Changing a Nanobody Against a PadR Family Transcriptional Regulator

The target was a PadR family transcriptional regulator from Bacillota.

Target sequence: MNSKYERQLKKGVLEILVLKLLDQQTMYGYQIIQTLKDYSNSMFLLKEGTLYPILYRLEDEGCLTSFWNHSDSKDVPKKFYKITEKGKQTLKELIDLWTVFSLEVSKILEDSKDE

Starting nanobody (both chains numbered sequentially): DVQLVESGGGLVQAGGSLRLSCAASGFPFSIADMYWGRQAPGKGREWVSGIDPRTYSTAYASSVKGRFTISRDNAKNTLYLQMNNLKPEDTALYYCVKELDVDEEGSPNAEGGFYWGQGTQVTVSS

Predicted complex (target, then binder):
């Protein structure tokens, strides 16, 4: 496991991925962790120490709201996060930015000779 | 490893008070929602209260609202439950609870997406 390099590469994309998941479905923290793990074949194993600061910053920026959900009167309530309209717009901008960013990075990494 | 160690339980007469503590370690307590849950004899587990780590917003099960107060000290990694006006139906094993993290999924302490502590017994005599 080359966790140093893996962490460095993931830093720039995790916020986008969290917003994307929440655009698809309102989720609680553990559900976000599991969904990202499953969608990425365990490439993104998001720990709570990384996830919650992202959620809190996005909430502070107005991109998410949170609420307690009581699915059963005896079950521990889950705190769900829901993307806001500002969050949806931010996600769209981040996807556009990521698309351009990743294309330009790929150009440099391919180092093809012009012919 | 995650550890949640409850203390402060005991025998108390109806109308009495107890204060429970939970010493937490092995995870970043100051960013985690924390909860109290309980299990009465012969019953399933049920939630009691929850508290947000940032806003300190609280939630309570209807059976304890107005009688129990959840609090936390993020500097000491400690969760508290002040229980007042105790009733015989409050007799239960009381648990400190946190939401599961990715490395806790196979734990025998995991149930319903949450990690449950060791428990402390509260017995309220009539």
């Amino acid at each position: 496991m080359n966790s140093k390099y893996e962490r460095q590469l993931k830093k720039g994309v995790l916020e986008i991925l969290v917003l994307k998941l929440l655009d698809q479905q309102t989720m609680y923290g553990y559900q976000i962790i599991q969904t990202l793990k499953d969608y990425s074949n365990s490439m993104f194993l998001l720990k709570e120490g990384t996830l919650y600061p992202i959620l809190y910053r996005l909430e502070d920026e107005g991109c998410l709201t949170s609420f307690w959900n009581h699915s059963d009167s005896k079950d521990v309530p889950k705190k769900f996060y829901k993307i806001t309209e500002k969050g949806k717009q931010t996600l769209k901008e981040l996807i556009d930015l990521w698309t351009v960013f990743s294309l330009e990075v790929s150009k440099i990494l391919e180092d093809s000779k012009d012919e | 490893d995650v550890q949640l160690v409850e203390s402060g339980g005991g025998l108390v007469q109806a109308g009495g008070s107890l204060r429970l503590s939970c010493a937490a370690s092995g995870f970043p307590f100051s960013i985690a929602d924390m909860y109290w849950g309980r299990q009465a004899p012969g019953k399933g587990r049920e939630w009691v209260s929850g508290i947000d780590p940032r806003t300190y917003s609280t939630a309570y099960a209807s059976s304890v609202k107005g009688r129990f107060t959840i609090s936390r000290d993020n500097a000491k990694n400690t969760l508290y439950l002040q229980m007042n006006n105790l009733k015989p139906e409050d007799t239960a094993l009381y648990y400190c609870v946190k939401e599961l993290d990715v490395d806790e999924e196979g734990s025998p302490n995991a149930e319903g997406g949450f990690y449950w502590g060791q428990g402390t017994q509260v017995t309220v005599s009539s």

Every structure and binding outcome here was predicted, and none was measured.

1. The variant E99D/L100I/D103I ranked far lower than the starting design. In the binder's CDR3, Glu99 had hydrogen-bonded to target Tyr52 and the backbone of Gly29 and Tyr30, Leu100 had packed on that Tyr30, and Asp103 had formed a salt bridge with target Lys47. No reliable pose remained. The shorter Asp99 may have fallen short of its partners, and Ile103 could not pair with lysine, but no change was isolated.

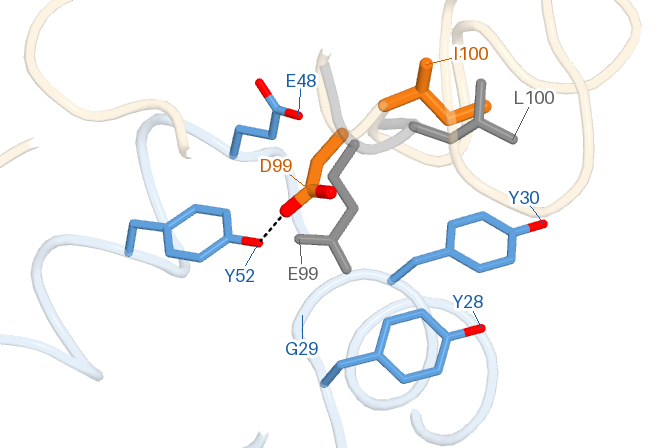
E99D and L100I near target Tyr30, Glu48 and Tyr52, with old side chains gray, new ones orange and target residues blue. Here and below, any dashes link polar atoms that lie close in one sampled model; the discussion ignores those that don't recur across predictions.

2. I51S, in CDR2, was predicted to weaken binding. Neither residue made steady contact with the target, yet binder Ile31 lost its packing on target Tyr52. Removing a hydrophobic side chain may have disturbed the nanobody's own packing, an indirect effect.

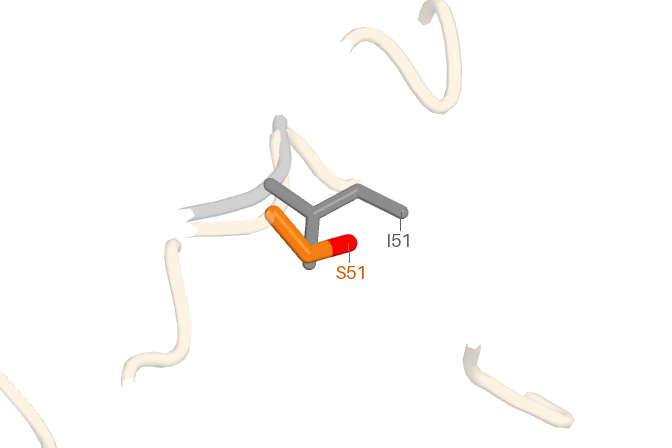
I51S, with no target residue close enough to be drawn.

3. L100F made binding much less likely, by the model. Binder Leu100 had rested against Tyr30 in a target helix, whereas phenylalanine yielded no dependable pose. The site perhaps suited a flexible aliphatic chain better than a broad, rigid ring.

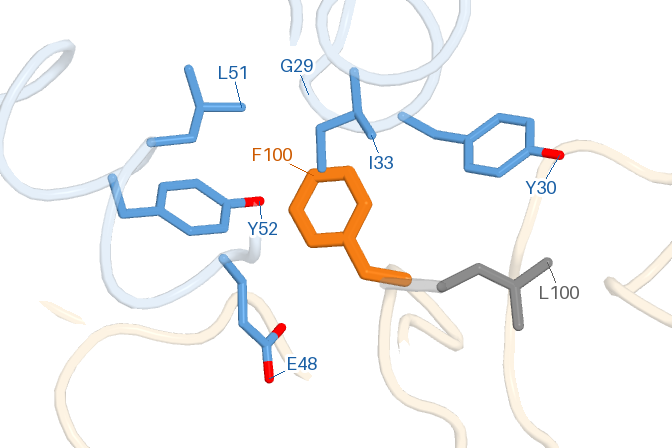
L100F near target Tyr30, Ile33 and Tyr52.

4. I31V/D103E/E105D ranked lower. In CDR1, Val31 kept contact with target Tyr52 and the backbone hydrogen bond to Tyr56, but no longer reached Gly49. Binder Glu103 preserved the salt bridge to target Lys47. Binder Asp105 hydrogen-bonded to target Tyr30, giving up glutamate's packing there and its bonds to Gln34 and Lys37. Shortening either side chain could explain the decline.

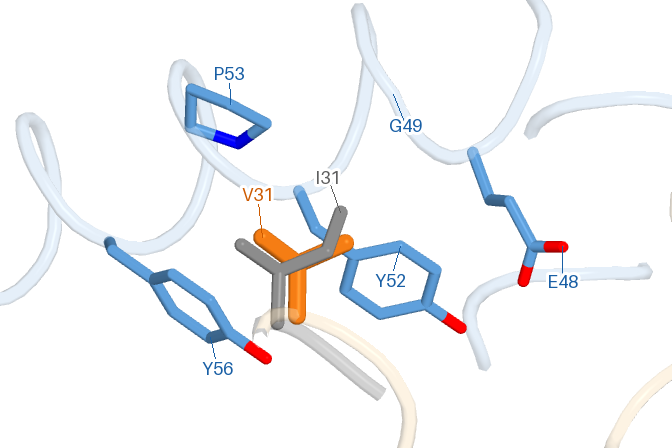
I31V near target Gly49, Tyr52 and Tyr56.

5. D33E/E99Y/E105H was predicted to be very harmful. The variant could not be placed reliably on the target. It lengthened binder Asp33, which had paired with target Lys79, and replaced both glutamates that had hydrogen-bonded around target Tyr30. Rings would be poor mimics of those carboxylates, though the individual effects were unresolved.

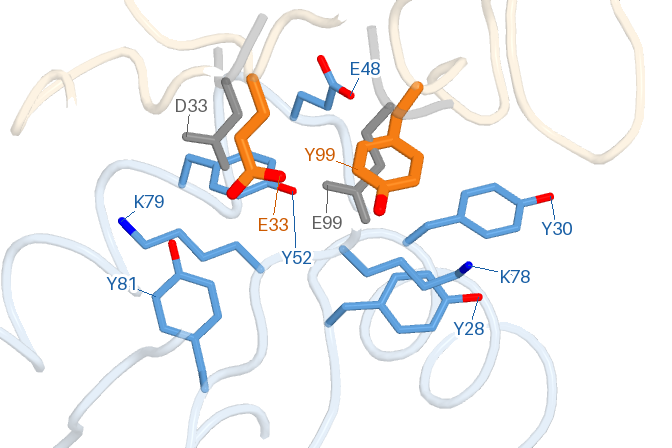
E99Y and D33E near target Tyr30, Tyr52 and Lys79.

6. P28N was predicted to diminish binding sharply. Pro28 in CDR1 had packed on target Glu48, while asparagine found no steady partner. Binder Ile31 also left target Tyr52, and binder Tyr35 and Trp47 lost hydrogen bonds to the target backbone at Pro77 and Lys74. Such scattered losses suggested that proline's rigidity had helped position the binding surface.

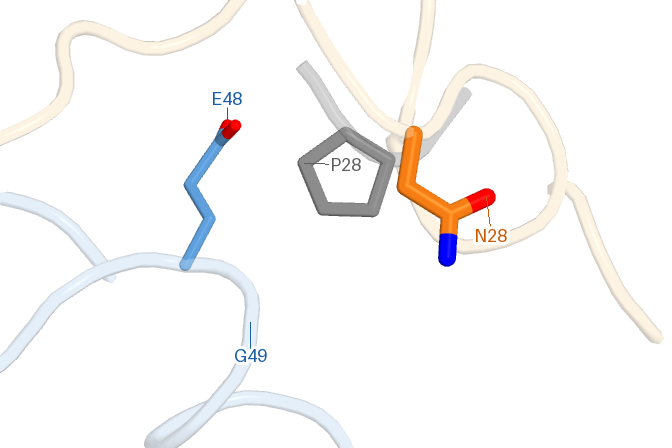
P28N near target Glu48 and Gly49.

7. S57T, in CDR2, ranked higher and became the current lead. Serine had only grazed target Trp68, threonine made no steady contact, and binder Trp47 lost its packing on target His70. The contacts did not explain the gain.

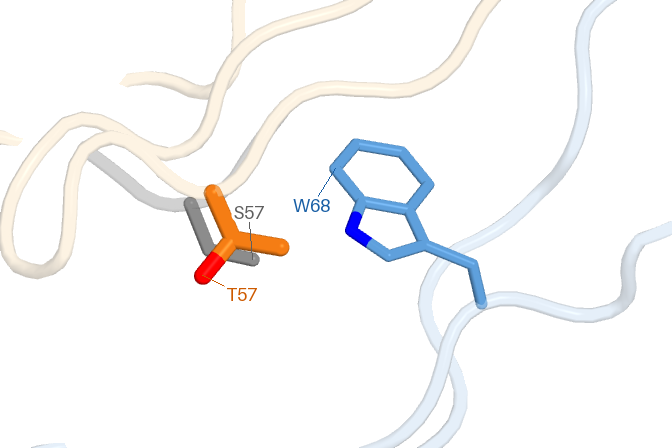
S57T near target Trp68.

8. D33Y was predicted to be harmless but no improvement, and was not kept. In CDR1, Asp33 had packed on target Trp68 and Lys79 and formed a salt bridge with the latter. Tyrosine kept that packing, reached target Tyr52 and Tyr56, and hydrogen-bonded to Lys79 and Tyr81. The wider contact apparently just offset the missing charge pair and small losses elsewhere.

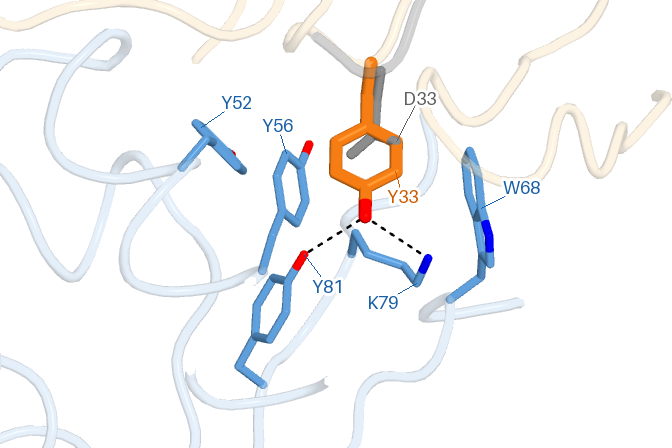
D33Y among target Tyr52, Tyr56, Trp68, Lys79 and Tyr81.

9. With R54M, the design ranked far below the current lead. Arg54 in CDR2 had lain against target Tyr56 and formed salt bridges with Glu59 and Asp60 on the same helix. Methionine gave no trustworthy pose. It offered length without charge, so the acidic patch probably needed a positive partner.

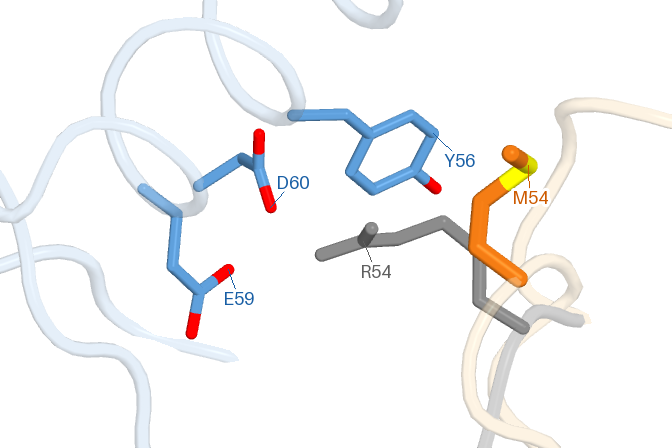
R54M near target Tyr56, Glu59 and Asp60.

10. P53A/L100Y/D101Y was predicted to weaken binding greatly. Ala53 in CDR2, like proline, only brushed target Tyr56. Binder Tyr100 abandoned leucine's packing on target Tyr30. Binder Tyr101 packed on target Tyr30, Ile33, Glu48 and Tyr52, but lacked aspartate's hydrogen bond to the Glu48 backbone. Binder Glu99 also lost its bond to the target Tyr30 backbone. The rings may have displaced CDR3, though no single change could be blamed.

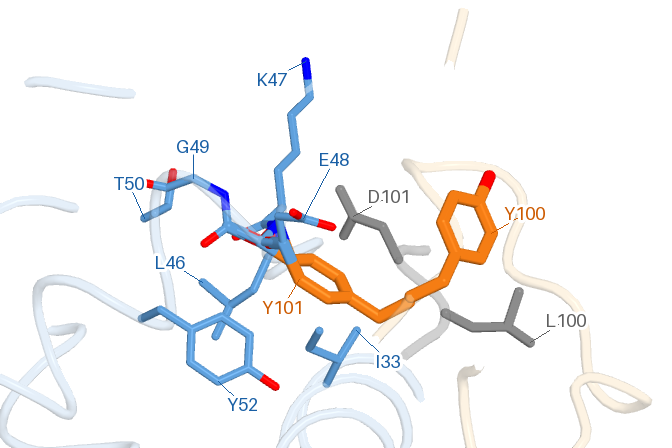
D101Y and L100Y near target Ile33, Lys47, Glu48 and Tyr52.

11. F27Y, in CDR1, ranked level with the current lead and was set aside. Phenylalanine had skimmed target Glu48, and tyrosine packed against it. The added hydroxyl made no hydrogen bond to the target, which may be why closer contact brought no benefit.

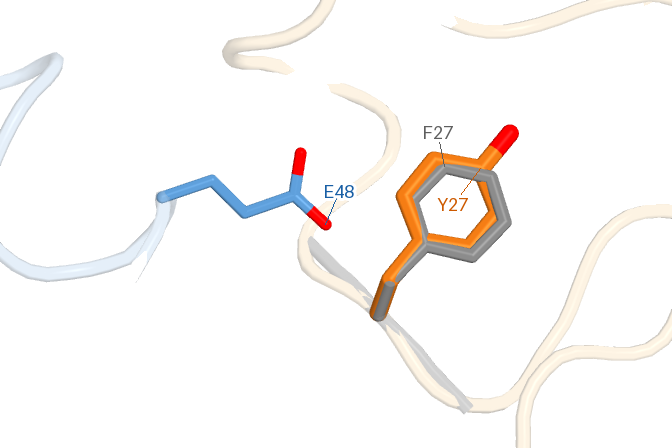
F27Y near target Glu48.

12. V102I was predicted to boost binding and joined S57T in the current lead. In CDR3, valine had packed on target Ile33 and Lys47, while isoleucine packed on Ile33 alone. Binder Glu46 gained a salt bridge to target Lys74, as binder Glu105 lost its own to target Lys37. A slightly larger aliphatic group may have fitted Ile33 better, although the contacts did not settle this.

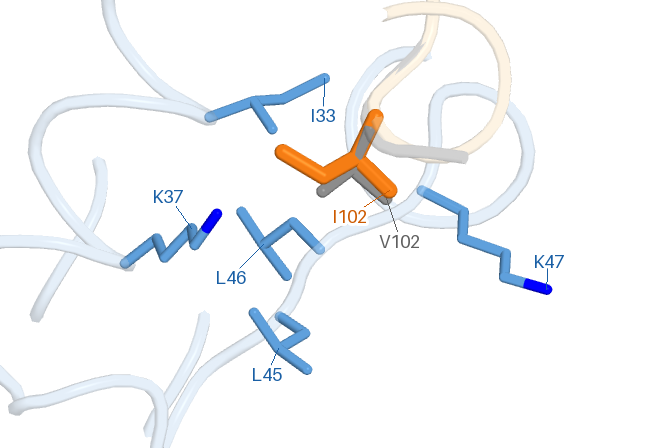
V102I near target Ile33, Lys37 and Lys47.

13. T57A left predicted binding about the same and was not adopted here. In the current lead, binder Thr57 now packed on target Trp68, which alanine hardly reached. Neither that packing nor the hydroxyl appeared essential.

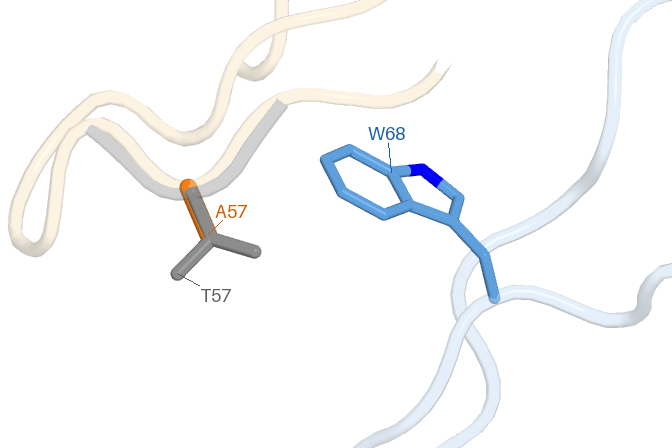
T57A near target Trp68.

14. P53F was far less likely to bind, by the model. Binder Pro53 had only lightly touched target Tyr56, yet phenylalanine left no credible pose. The ring may have crowded the target helix, or losing proline may have reshaped CDR2 beside Arg54.

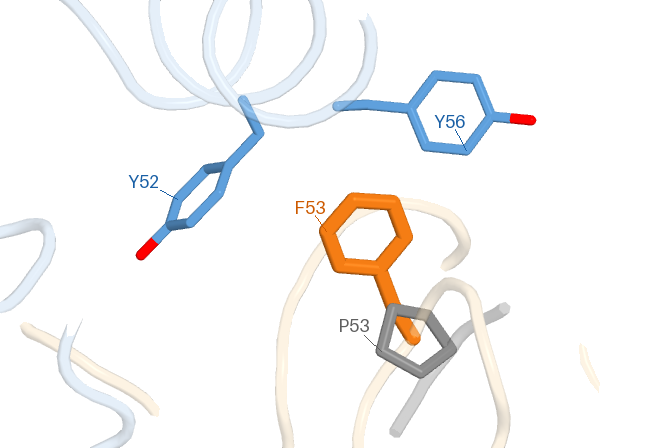
P53F near target Tyr52 and Tyr56.

15. I31L/A32V/I51S ranked about even, so the current lead stayed. Binder Leu31 packed on target Pro53 in place of Tyr52 and Tyr56, keeping the backbone hydrogen bond. Binder Val32 reached target Glu48 and Tyr52, where alanine had made no steady contact. Binder Ser51, like isoleucine, only grazed target Trp68. Since I51S alone had ranked lower, the CDR1 changes may have compensated, although the background also differed.

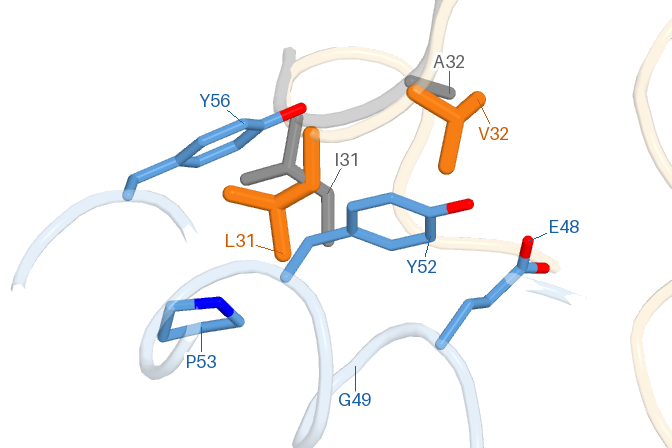
I31L and A32V near target Glu48, Tyr52, Pro53 and Tyr56.

16. D33S/Y35V/I102W was predicted to diminish binding severely. Binder Ser33 lost the salt bridge to target Lys79 without the packing that tyrosine had supplied. Binder Val35 still touched target Trp68, Val76 and Pro77, but could not reproduce Tyr35's hydrogen bonds to Trp68 and the Pro77 backbone. Binder Trp102 shifted from target Ile33 to Leu45, Leu46 and Lys47. Any of these could have contributed.

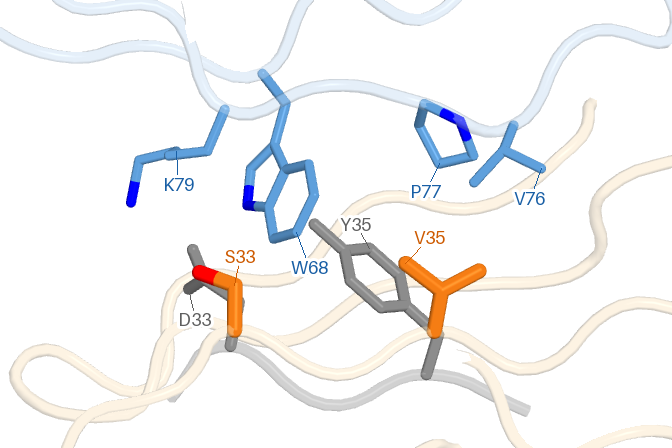
Y35V and D33S near target Trp68, Val76, Pro77 and Lys79.

17. E99L ranked far lower. Binder Glu99 had packed on target Tyr30 and hydrogen-bonded to Tyr52. Leucine packed more widely, on target Tyr28, Gly29, Tyr30 and Tyr52, but its side chain could form no hydrogen bond. Together with the earlier variants carrying aspartate or tyrosine here, this suggested that the site needed both glutamate's reach and its carboxylate.

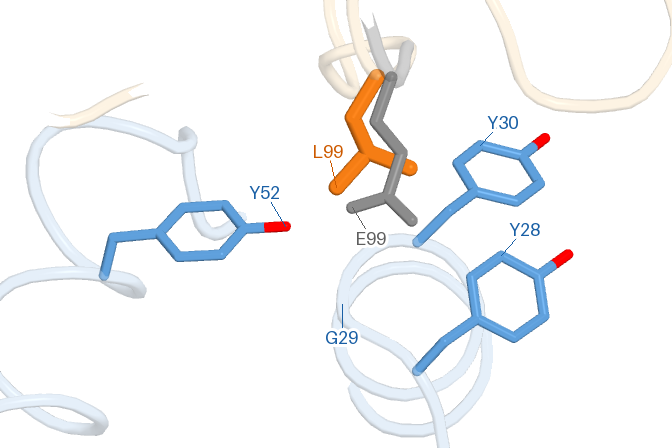
E99L near target Tyr28, Gly29, Tyr30 and Tyr52.

18. A32V/T57A/E104Q was predicted to strengthen binding, and all three changes were kept. Binder Val32 again added packing on target Glu48 and Tyr52, while neighboring Ile31 traded its packing on target Tyr56 for Gly49 and Pro53. Binder Ala57 eased away from target Trp68. In CDR3, Gln104 removed a negative charge close to target Glu48. T57A alone had been neutral, so added packing, reduced repulsion or both probably accounted for the gain.

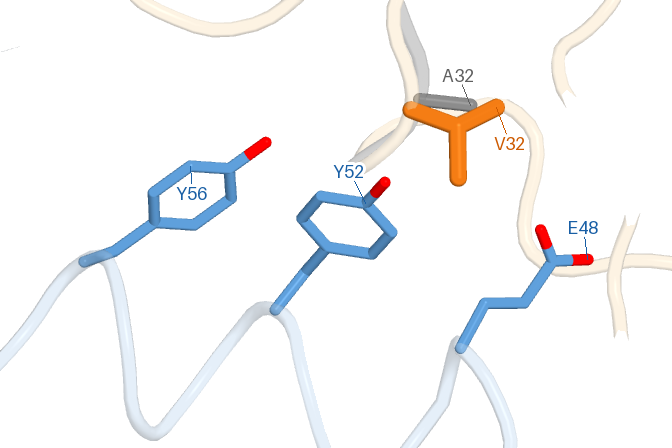
A32V near target Glu48, Tyr52 and Tyr56.

This last variant was the best overall. It carried A32V/S57A/V102I/E104Q relative to the starting design, ranked far higher, and had a confidently predicted interface.

Final nanobody: DVQLVESGGGLVQAGGSLRLSCAASGFPFSIVDMYWGRQAPGKGREWVSGIDPRTYATAYASSVKGRFTISRDNAKNTLYLQMNNLKPEDTALYYCVKELDIDQEGSPNAEGGFYWGQGTQVTVSS

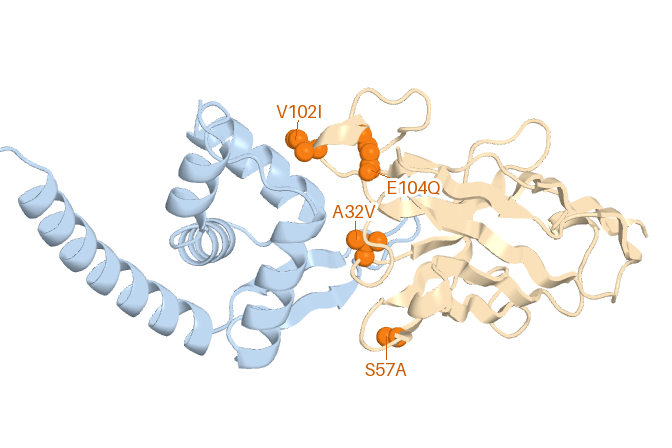
The final complex, with the target pale blue, the binder pale orange and side chains that differ from the start as orange spheres.

Against this target, the predictions favored well-placed polar groups with modest hydrophobic packing around them. Binder Glu99 supplied hydrogen bonds to target Tyr52 and the Tyr30 backbone, and binder Arg54 a positive charge for target Glu59 and Asp60. Aliphatic binder residues suited the helices: Leu100 on target Tyr30, Ile102 on Ile33, and Ile31 and Val32 around Tyr52. Binder Tyr35 and Trp47 held the target's Lys74 to Pro77 loop through packing and hydrogen bonds to its backbone. Acidic binder residues met target lysines, Asp103 at Lys47 and Asp33 and Asp52 at Lys79, although tyrosine served equally at position 33. Binder Asp101 and Lys98 engaged target Glu48, near which a neutral residue at binder position 104 may have helped.

The predictions disfavored replacing binder Pro28, placing an aromatic ring at position 53 or 100, and exchanging Glu99 or Arg54 for a hydrophobic residue. Shortening Glu105 and changing Ile51 to serine also warranted caution. Wider packing was not enough when it came at the cost of a key hydrogen bond.